The target was proteasome assembly chaperone 4 from bees of the subfamily Apinae, possibly a single domain of it. Its binding site lay along a helix and a neighbouring strand, and the binder was a nanobody.

Target sequence: MENQSEEMVKSQCDLKFHEFMAQIGDLSIVYHMIKMEDSLYVWVGNYNDNTMNDLSFAIKSPYEKEPVTTKIMGSIFNDCSSNLAKRLSKKLSMPVYISFNIFNLNNLSLLLIEKRLRDELNLHPDFLI

Starting nanobody sequence: QVQLVETGGGLVQAGGSLRLSCATSGFTYDFVGMGWYRQAPGKERELVASILDDGIIDYADSVKGRFTISRDNAKNTISLEMNSLKPDDTAVYYCNIIEDRGGYVSNWGQGTQVTVSS

In silico complex, binder last:
Amino acid sequence: MENQSEEMVKSQCDLKFHEFMAQIGDLSIVYHMIKMEDSLYVWVGNYNDNTMNDLSFAIKSPYEKEPVTTKIMGSIFNDCSSNLAKRLSKKLSMPVYISFNIFNLNNLSLLLIEKRLRDELNLHPDFLI
Amino acid sequence: QVQLVETGGGLVQAGGSLRLSCATSGFTYDFVGMGWYRQAPGKERELVASILDDGIIDYADSVKGRFTISRDNAKNTISLEMNSLKPDDTAVYYCNIIEDRGGYVSNWGQGTQVTVSS
């Protein structure tokens, strides 16, 4: 029997993962979601695309009605992730990170991409606990 | 076969009002959303207003406070009340309905011309 005097302390990772796909018009969209203890991360992109070219963060502020948003990475001409992060952070009352990796979308496609994400979260309420 | 018929377009002077209506029929799948889009000459089609099946309403910034979208499920119609019209609102206006057919699919009407003179 080995002596247990050298047992390392192990931290428990409480991350939850959820992945799904949606067909939105001609677009095949993949969602990767990570629920952290007090926040949510969502990656949105094309099928077979694993890049991260964009990242925005939103969190409620005690000084403003609307969540505060920050672009962490990506083009200043692309506010899709910042807007989605802001709306989700307000709805979920938690910090939200959005990585949005689809280019040249019209407003209809953006609306539907967000709606599909909301519908999935509603179908899996235990994911956000 | 989804059918969408827009009515209510026409010529109006700046500051005037129009009401667009869209009669819808022939749906065989669950609705995801409904709305109005517009396309001016030489420009891309853009969202004007939409209503999703969860009740969320969205407006383009350029029309907020001037336009109002409404839906009458009993009559299967979508309406767009347009007030304080500007020459920049001149466009063909399209009714749109999104269905879930194992994926979201848009259905478009033929459009109605709105022209706002200065």
């Amino acid at each position: 029997m080995e002596n247990q005097s050298e047992e390392m302390v192990k931290s428990q990772c409480d991350l939850k993962f959820h992945e799904f796909m949606a067909q939105i018009g001609d677009l095949s969209i993949v969602y990767h979601m990570i629920k952290m203890e007090d926040s949510l991360y969502v990656w949105v992109g094309n099928y077979n695309d694993n890049t991260m070219n964009d990242l925005s963060f939103a969190i409620k502020s005690p000084y403003e009605k609307e969540p505060v948003t920050t672009k962490i990475m990506g083009s200043i001409f692309n506010d899709c992730s910042s807007n989605l992060a802001k709306r989700l952070s307000k709805k979920l009352s938690m910090p939200v990170y959005i990585s949005f990796n689809i280019f040249n979308l019209n407003n209809l496609s953006l609306l539907l991409i967000e709606k599909r994400l909301r519908d999935e979260l509603n179908l899996h309420p235990d994911f956000l606990i | 076969q989804v059918q969408l018929v827009e009515t209510g377009g026409g010529l109006v002077q700046a500051g005037g009002s129009l009401r667009l209506s869209c009669a819808t029929s022939g749906f065989t799948y669950d609705f995801v959303g409904m709305g109005w889009y517009r396309q001016a000459p030489g420009k891309e089609r853009e969202l004007v207003a939409s209503i999703l099946d969860d009740g969320i309403i969205d407006y383009a910034d350029s029309v907020k406070g001037r336009f109002t979208i409404s839906r009458d499920n009993a009559k299967n119609t979508i309406s767009l009340e347009m007030n304080s019209l500007k020459p920049d609102d001149t466009a063909v206006y399209y009714c749109n309905i999104i269905e879930d057919r194992g994926g979201y699919v848009s259905n478009w009407g033929q459009g109605t011309q709105v022209t706002v003179s200065s």

Residues are numbered sequentially along each chain, not by an antibody scheme. Every structure and outcome described here was computed rather than measured.

The target's helix ran from polar N107, just after N106, through a hydrophobic face of L108, L111 and L112, to charged K115, R116, R118 and D119. Its strand contributed Q23 and I24, followed by G25 in a loop. At the start, the binder's framework met the beginning of the helix, CDR2 reached the charged end, and CDR3 spanned helix and strand.

The first trial changed the binder from I to T at position 56 and I to Y at position 98, and the predicted effect on binding was strongly favorable. In CDR3, I98 had rested against target L108 and L112; tyrosine kept both and also reached I24, so its longer, aromatic side chain plausibly bridged helix and strand. In CDR2, position 56 moved from target R118 to L111, while framework Y37 gained a hydrogen bond to target N106. The credit could not be divided, and both substitutions were carried forward.

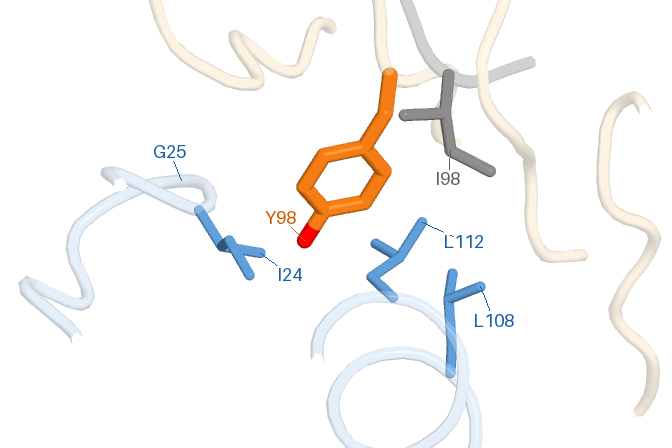
I to Y at position 98 beside target I24, L108 and L112, with the old side chain gray, the new one orange and target residues blue. Here and below, any dashes link polar atoms that lie close in one sampled model; the text goes by what most predictions agree on, which may be fewer bonds.

The second trial combined D to F at position 53, T to W at position 56 and Y to I at position 98. The prediction was a large loss of affinity, with no reliable placement of the binder. The variant gave up the charge that paired with target K115 and the ring that reached target I24, while adding bulky aromatics to CDR2. Any of these could have mattered, and none was kept.

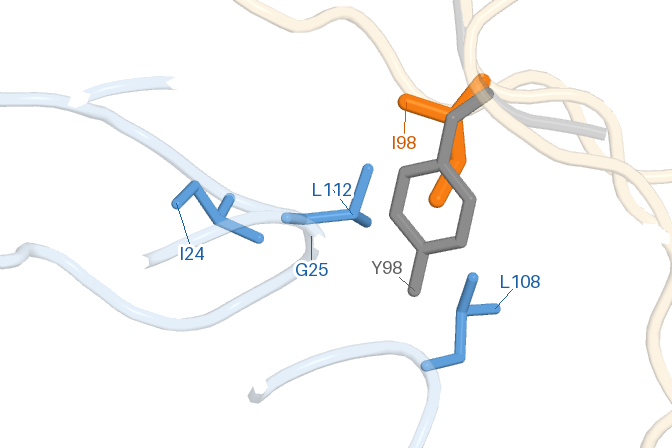
Y to I at position 98, with target I24, L108 and L112.

With D to G at position 53, D to H at position 58 and Y to D at position 104, modelled binding trailed far behind that of the best design so far. No dependable pose emerged. Binder D53 had formed a salt bridge with target K115, and D58 a hydrogen bond with target N107. Binder Y104 had lain across target I24, L112 and R116, a surface that a short, charged aspartate would probably cover poorly.

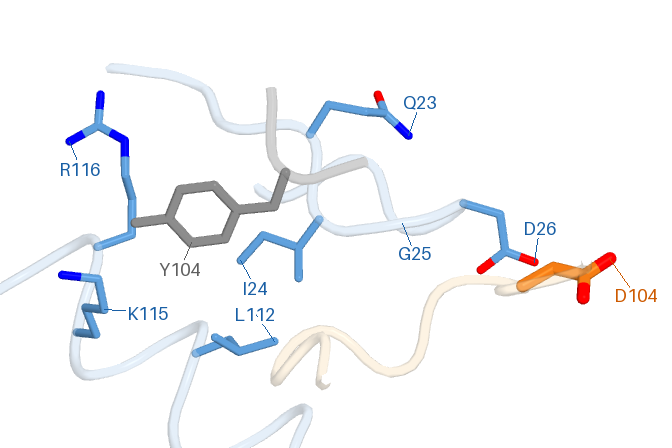
Y to D at position 104, laid onto the earlier pose near target I24, L112 and R116.

The fourth trial, M to S at position 34, L to I at position 52 and S to E at position 106, improved predicted binding. Binder L52 had touched target L111, L112 and K115, whereas isoleucine touched only L111, and binder D53 now packed against K115 as well as pairing with its charge. Position 34 still only grazed target L108, and binder E106 just brushed target G25. The β-branched isoleucine may have let CDR2 settle differently, but the contacts did not clearly explain the gain. All three substitutions joined the best design so far.

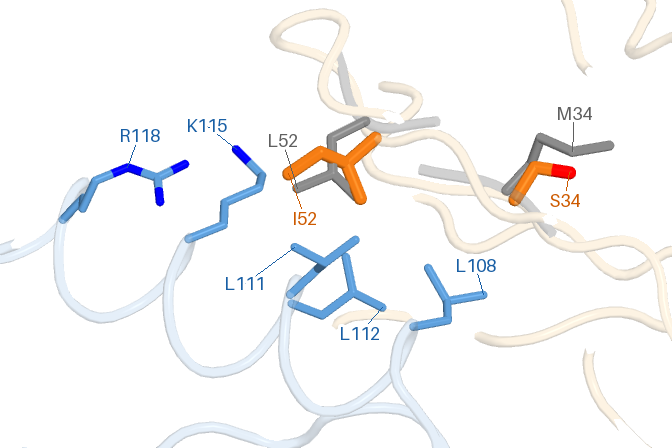
L to I at position 52 and M to S at position 34, with target L108, L111, L112 and K115.

In the mutant with I to N at position 51 and Y to Q at position 98, computed binding was greatly diminished. Position 51 hardly met the target in either form. Glutamine at 98 kept target L112 but lost I24 and L108, suggesting that a flexible amide could not replace a broad ring on this hydrophobic patch. The polar residue at 51 might also have unsettled the nanobody itself.

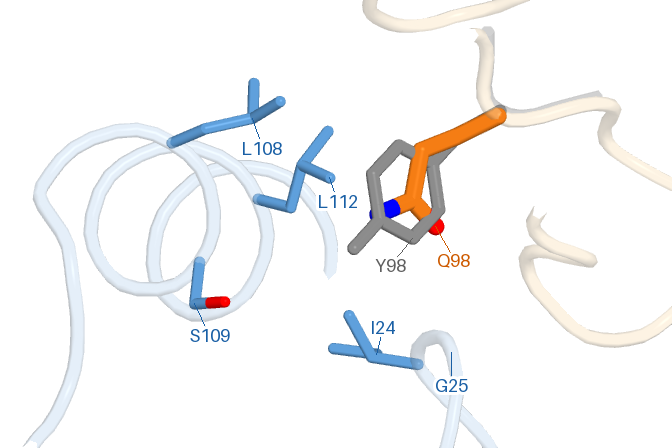
Y to Q at position 98, with target I24, L108 and L112.

The binder bearing G to I at position 35, N to L at position 96 and Y to F at position 104 was predicted to underperform the best design so far by a wide margin. Binder I35 now pressed on target L108, L96 made no steady contact, and F104 retained the tyrosine's contacts while adding target K115. Framework L47, however, lost target N106 and N107. Added bulk near target L108 may have pushed the framework away from the start of the helix.

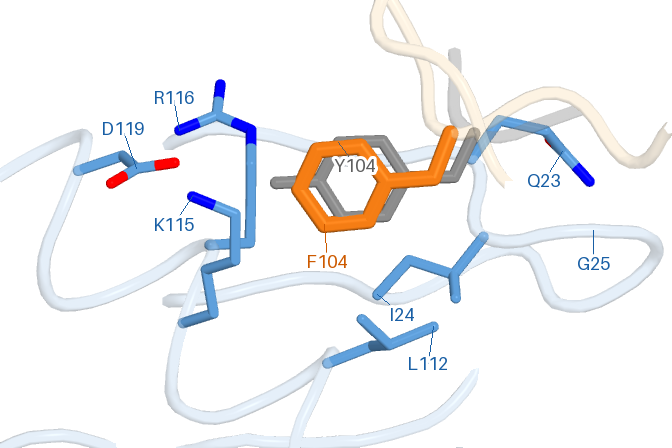
Y to F at position 104, with target I24, L112, K115 and R116.

The seventh trial paired T to D at position 28 with Y to F at position 104, and had essentially no effect on predicted binding. Position 28 remained out of steady contact. Phenylalanine preserved the backbone hydrogen bonds to target Q23 and G25 and the packing on I24, L112 and R116. The hydroxyl therefore seemed dispensable, which pointed to positions 35 and 96 as the likelier source of the preceding loss. The best design so far stayed unchanged.

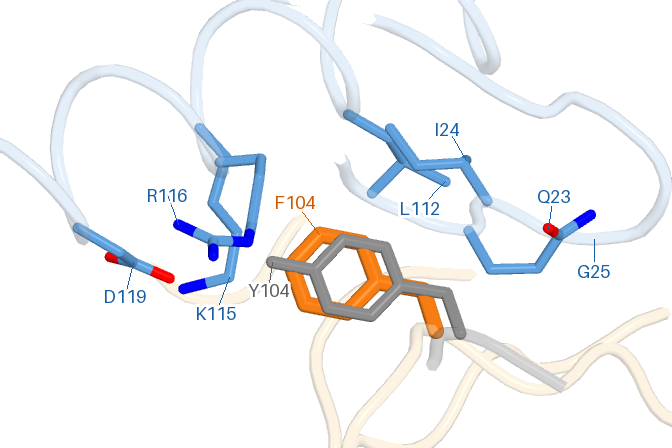
Y to F at position 104, with target Q23, I24, G25, L112 and R116.

For D to Q at position 54, Y to S at position 104 and E to K at position 106, the predicted outcome was a large loss of affinity. Position 54 lost its salt bridge to target R118. Serine still hydrogen-bonded to target Q23 and G25 but supplied none of the ring's packing. The pose shifted, with binder K106 against target Q23 and binder R45 paired with target D26, yet these new contacts apparently did not compensate.

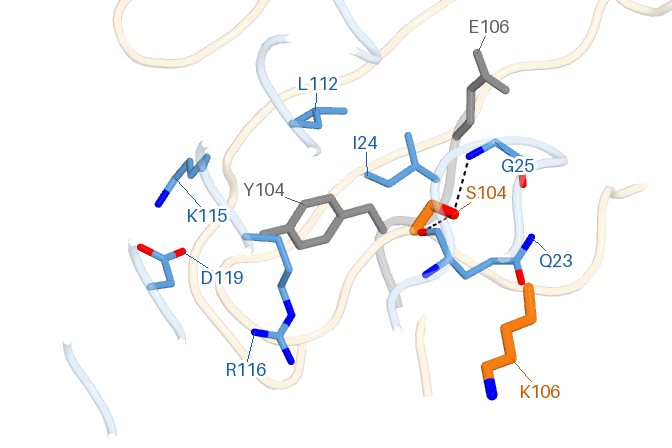
Y to S at position 104 and E to K at position 106, with target Q23, I24, G25 and L112.

With S to W at position 50 and D to F at position 53, modelled binding fell short of that of the best design so far. Tryptophan kept the serine's contact with target L108 and added N107. Phenylalanine still lay against target K115 but could not pair with its charge. Binder D54 also lost its salt bridge to target R118, and T56 left target L111, so larger side chains seemed a poor exchange for the existing fit of CDR2.

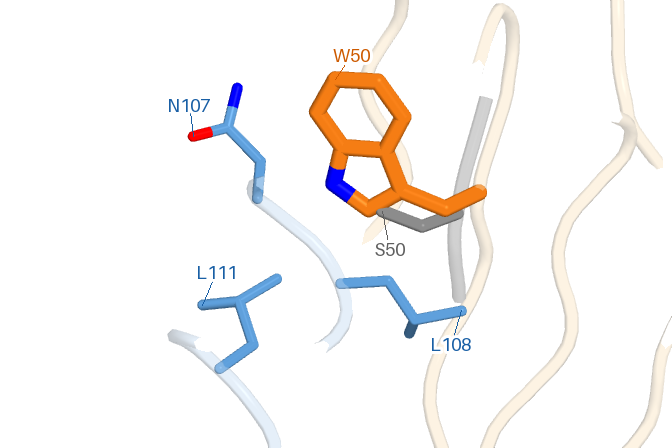
S to W at position 50, with target N107, L108 and L111.

The tenth trial, Y to E at position 98, Y to F at position 104 and V to T at position 105, severely impaired predicted binding. The complex could not be modelled with confidence. Phenylalanine at 104 had been tolerated, and binder V105 had no steady contact, so suspicion fell on the glutamate. Burying a carboxylate among target I24, L108 and L112 would strip away its water without offering a countercharge.

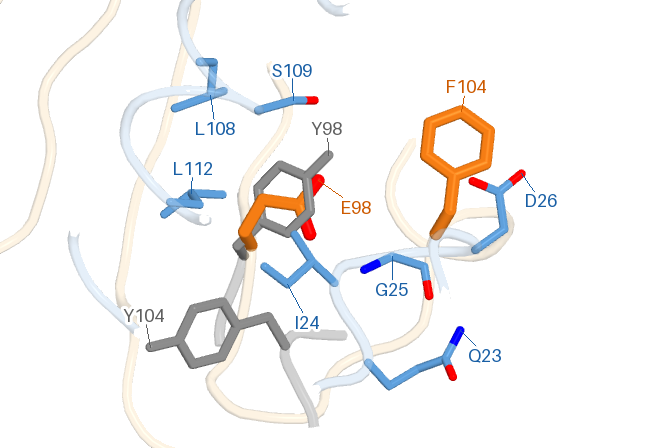
Y to F at position 104 and Y to E at position 98, laid onto the earlier pose near target I24, L108 and L112.

In the mutant with G to N at position 33 and G to L at position 103, computed binding was sharply reduced, and no trustworthy pose was found. The glycines had only skimmed target L112 and Q23, respectively. Glycine can matter by leaving room or by allowing unusual backbone angles, and either role might have been lost here.

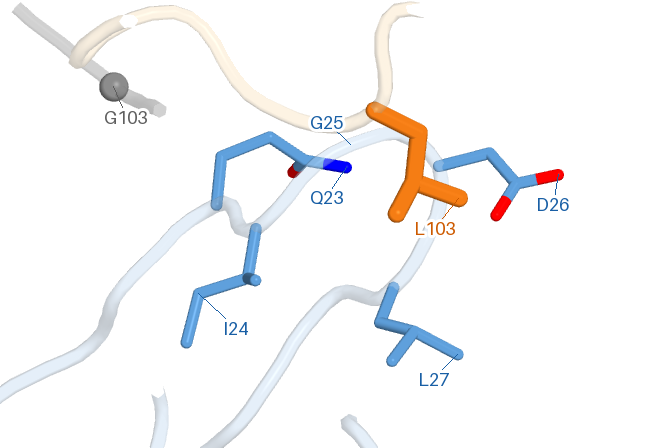
G to L at position 103, laid onto the earlier pose near target Q23, I24 and G25.

The binder bearing S to G at position 50, D to E at position 53 and Y to S at position 104 performed far below the best design so far in the predictions. Glutamate maintained the salt bridge to target K115, but glycine nearly lost touch with target L108. Serine at 104 kept the backbone hydrogen bonds and target I24 while losing L112 and R116. Polar pairing thus appeared insufficient once the surrounding packing had thinned.

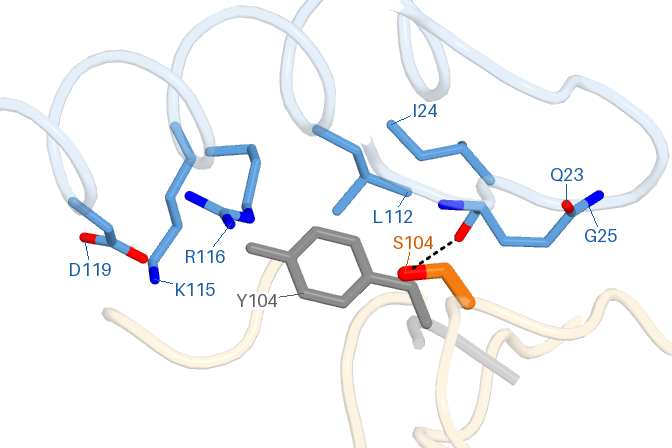
Y to S at position 104, with target I24, L112 and R116.

The thirteenth trial, G to Q at position 33 and I to L at position 52, was strongly unfavorable for predicted binding. Glutamine reached target L108 and L112, and position 52 traded target L111 for K115. Meanwhile, framework Y37 lost its hydrogen bond to target N106, and L47 lost target N106 and N107. Since leucine had served at 52 in an earlier best design, crowding at 33 seemed the likelier cause, although it was not isolated.

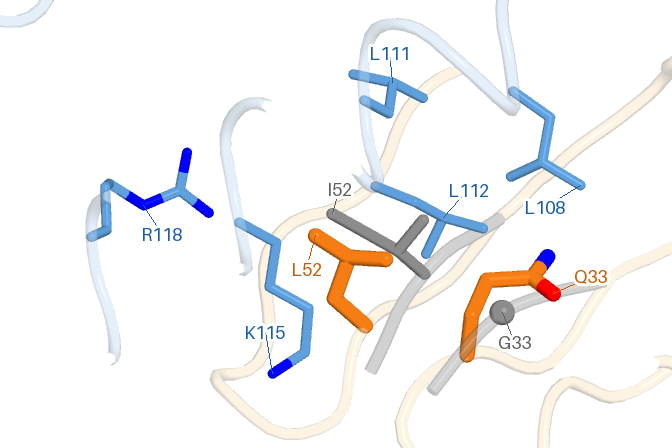
I to L at position 52 and G to Q at position 33, with target L108, L111, L112 and K115.

For Y to V at position 98 and G to A at position 103, the prediction was a loss of affinity. Alanine made fuller contact with target Q23, but valine held only target L112, giving up I24 and L108 as glutamine had. This suggested that position 98 needed reach as well as hydrophobic character.

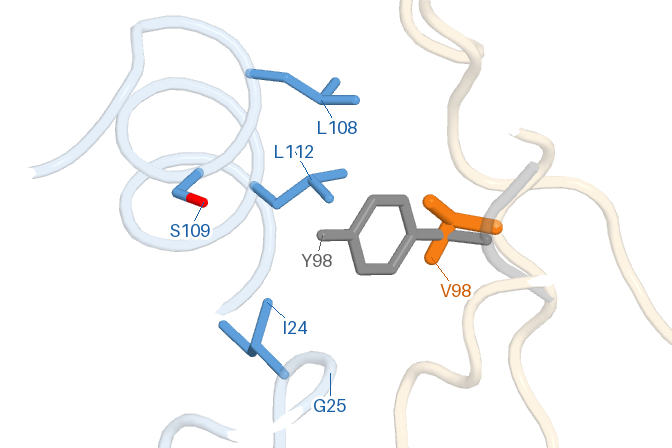
Y to V at position 98, with target I24, L108 and L112.

With Y to E at position 98 and Y to F at position 104, modelled binding lagged far behind that of the best design so far, and the pose was uncertain. Binder V105 was intact this time, so its substitution had not been necessary for a large loss. Given the tolerance of phenylalanine at 104, the result strengthened the case against an acid facing the target's hydrophobic patch.

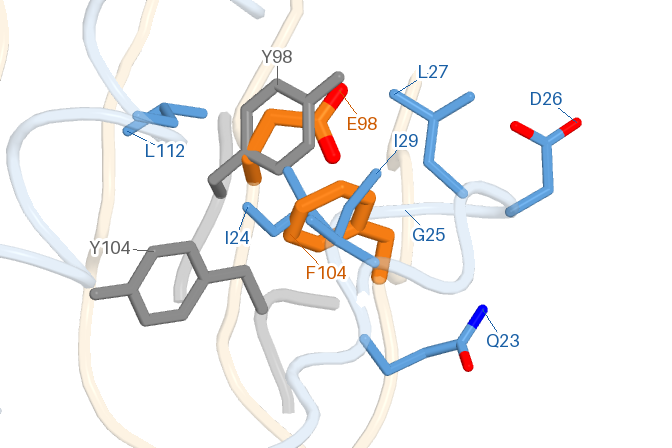
Y to F at position 104 and Y to E at position 98, laid onto the earlier pose near target I24, G25 and L112.

The sixteenth trial, G to H at position 33, G to A at position 35 and Y to P at position 98, greatly weakened predicted binding. No reliable complex was available to explain why. Proline removed the ring spanning target I24, L108 and L112 and may have distorted the backbone, while both glycine replacements added volume close to those leucines.

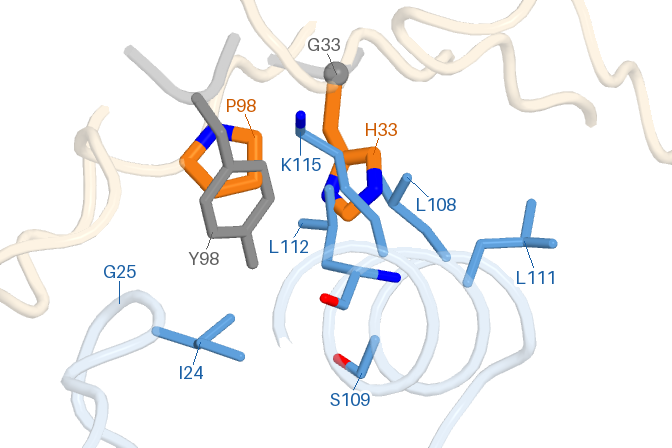
Y to P at position 98 and G to H at position 33, laid onto the earlier pose near target I24, L108 and L112.

In the mutant with S to W at position 50, I to Q at position 52 and D to Q at position 53, computed binding was much diminished, and the binder had no well-defined placement. The original residues had met target L108, L111 and K115, respectively. Extra bulk, an amide facing a leucine and the loss of a complementary charge could each have hurt.

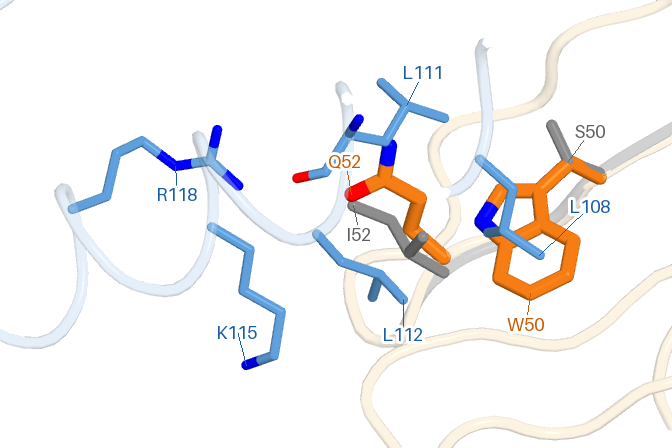
I to Q at position 52 and S to W at position 50, laid onto the earlier pose near target L108, L111 and K115.

The binder bearing T to E at position 56 and Y to D at position 104 was predicted to fare far worse than the best design so far. Its pose could not be trusted. Threonine had rested on target L111, and tyrosine on target I24, L112 and R116. Despite the basic residues nearby, acids seemed poorly suited to replace this packing.

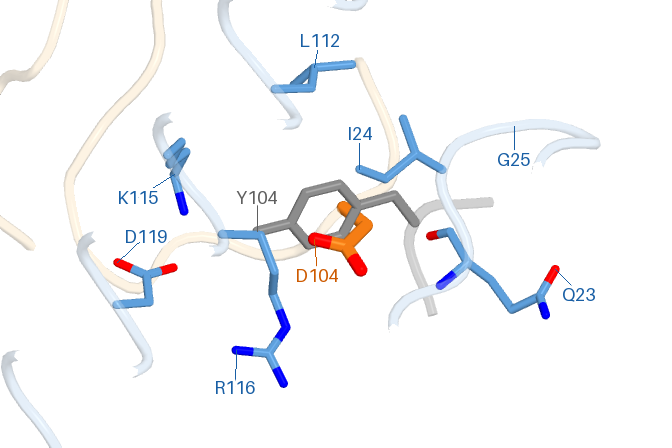
Y to D at position 104, with target I24, L112, K115 and R116.

The best design overall came from the fourth trial. It carried M to S at position 34, L to I at position 52, I to T at position 56, I to Y at position 98 and S to E at position 106. Its predicted binding was far better than that of the start, and its interface was modelled with confidence.

Final nanobody sequence: QVQLVETGGGLVQAGGSLRLSCATSGFTYDFVGSGWYRQAPGKERELVASIIDDGTIDYADSVKGRFTISRDNAKNTISLEMNSLKPDDTAVYYCNIYEDRGGYVENWGQGTQVTVSS

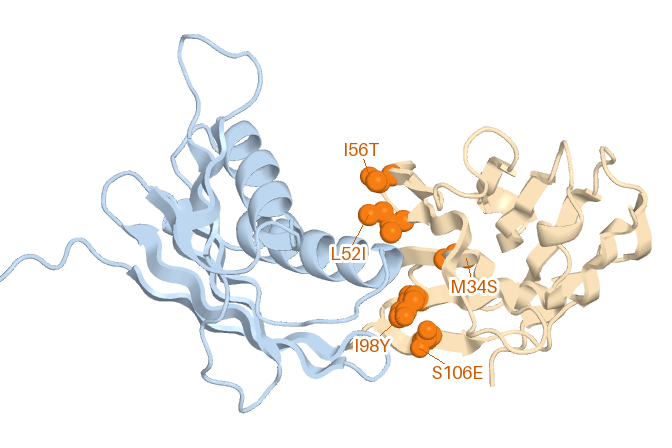
The whole final complex, with the target pale blue, the binder pale orange and side chains that differ from the start as orange spheres.

The predictions favored a binder that joined the target's helix and strand with aromatic side chains in CDR3. Tyrosine at 98 covered target I24, L108 and L112, while tyrosine or phenylalanine at 104 covered target I24, L112 and R116 and paired its backbone with Q23 and G25. In CDR2, they favored compact I52 and T56 against target L111, and acids at 53 and 54 opposite target K115 and R118. Binder Y37, L47 and D58 held the other end of the helix, around target N106 and N107.

The predictions disfavored variants with small or acidic replacements for either aromatic, with no charge at 53 or 54, or with more bulk at binder G33, G35, S50 or G103. Because substitutions came in groups, these preferences remained inferences, but added contacts repeatedly failed to help when established ones were lost.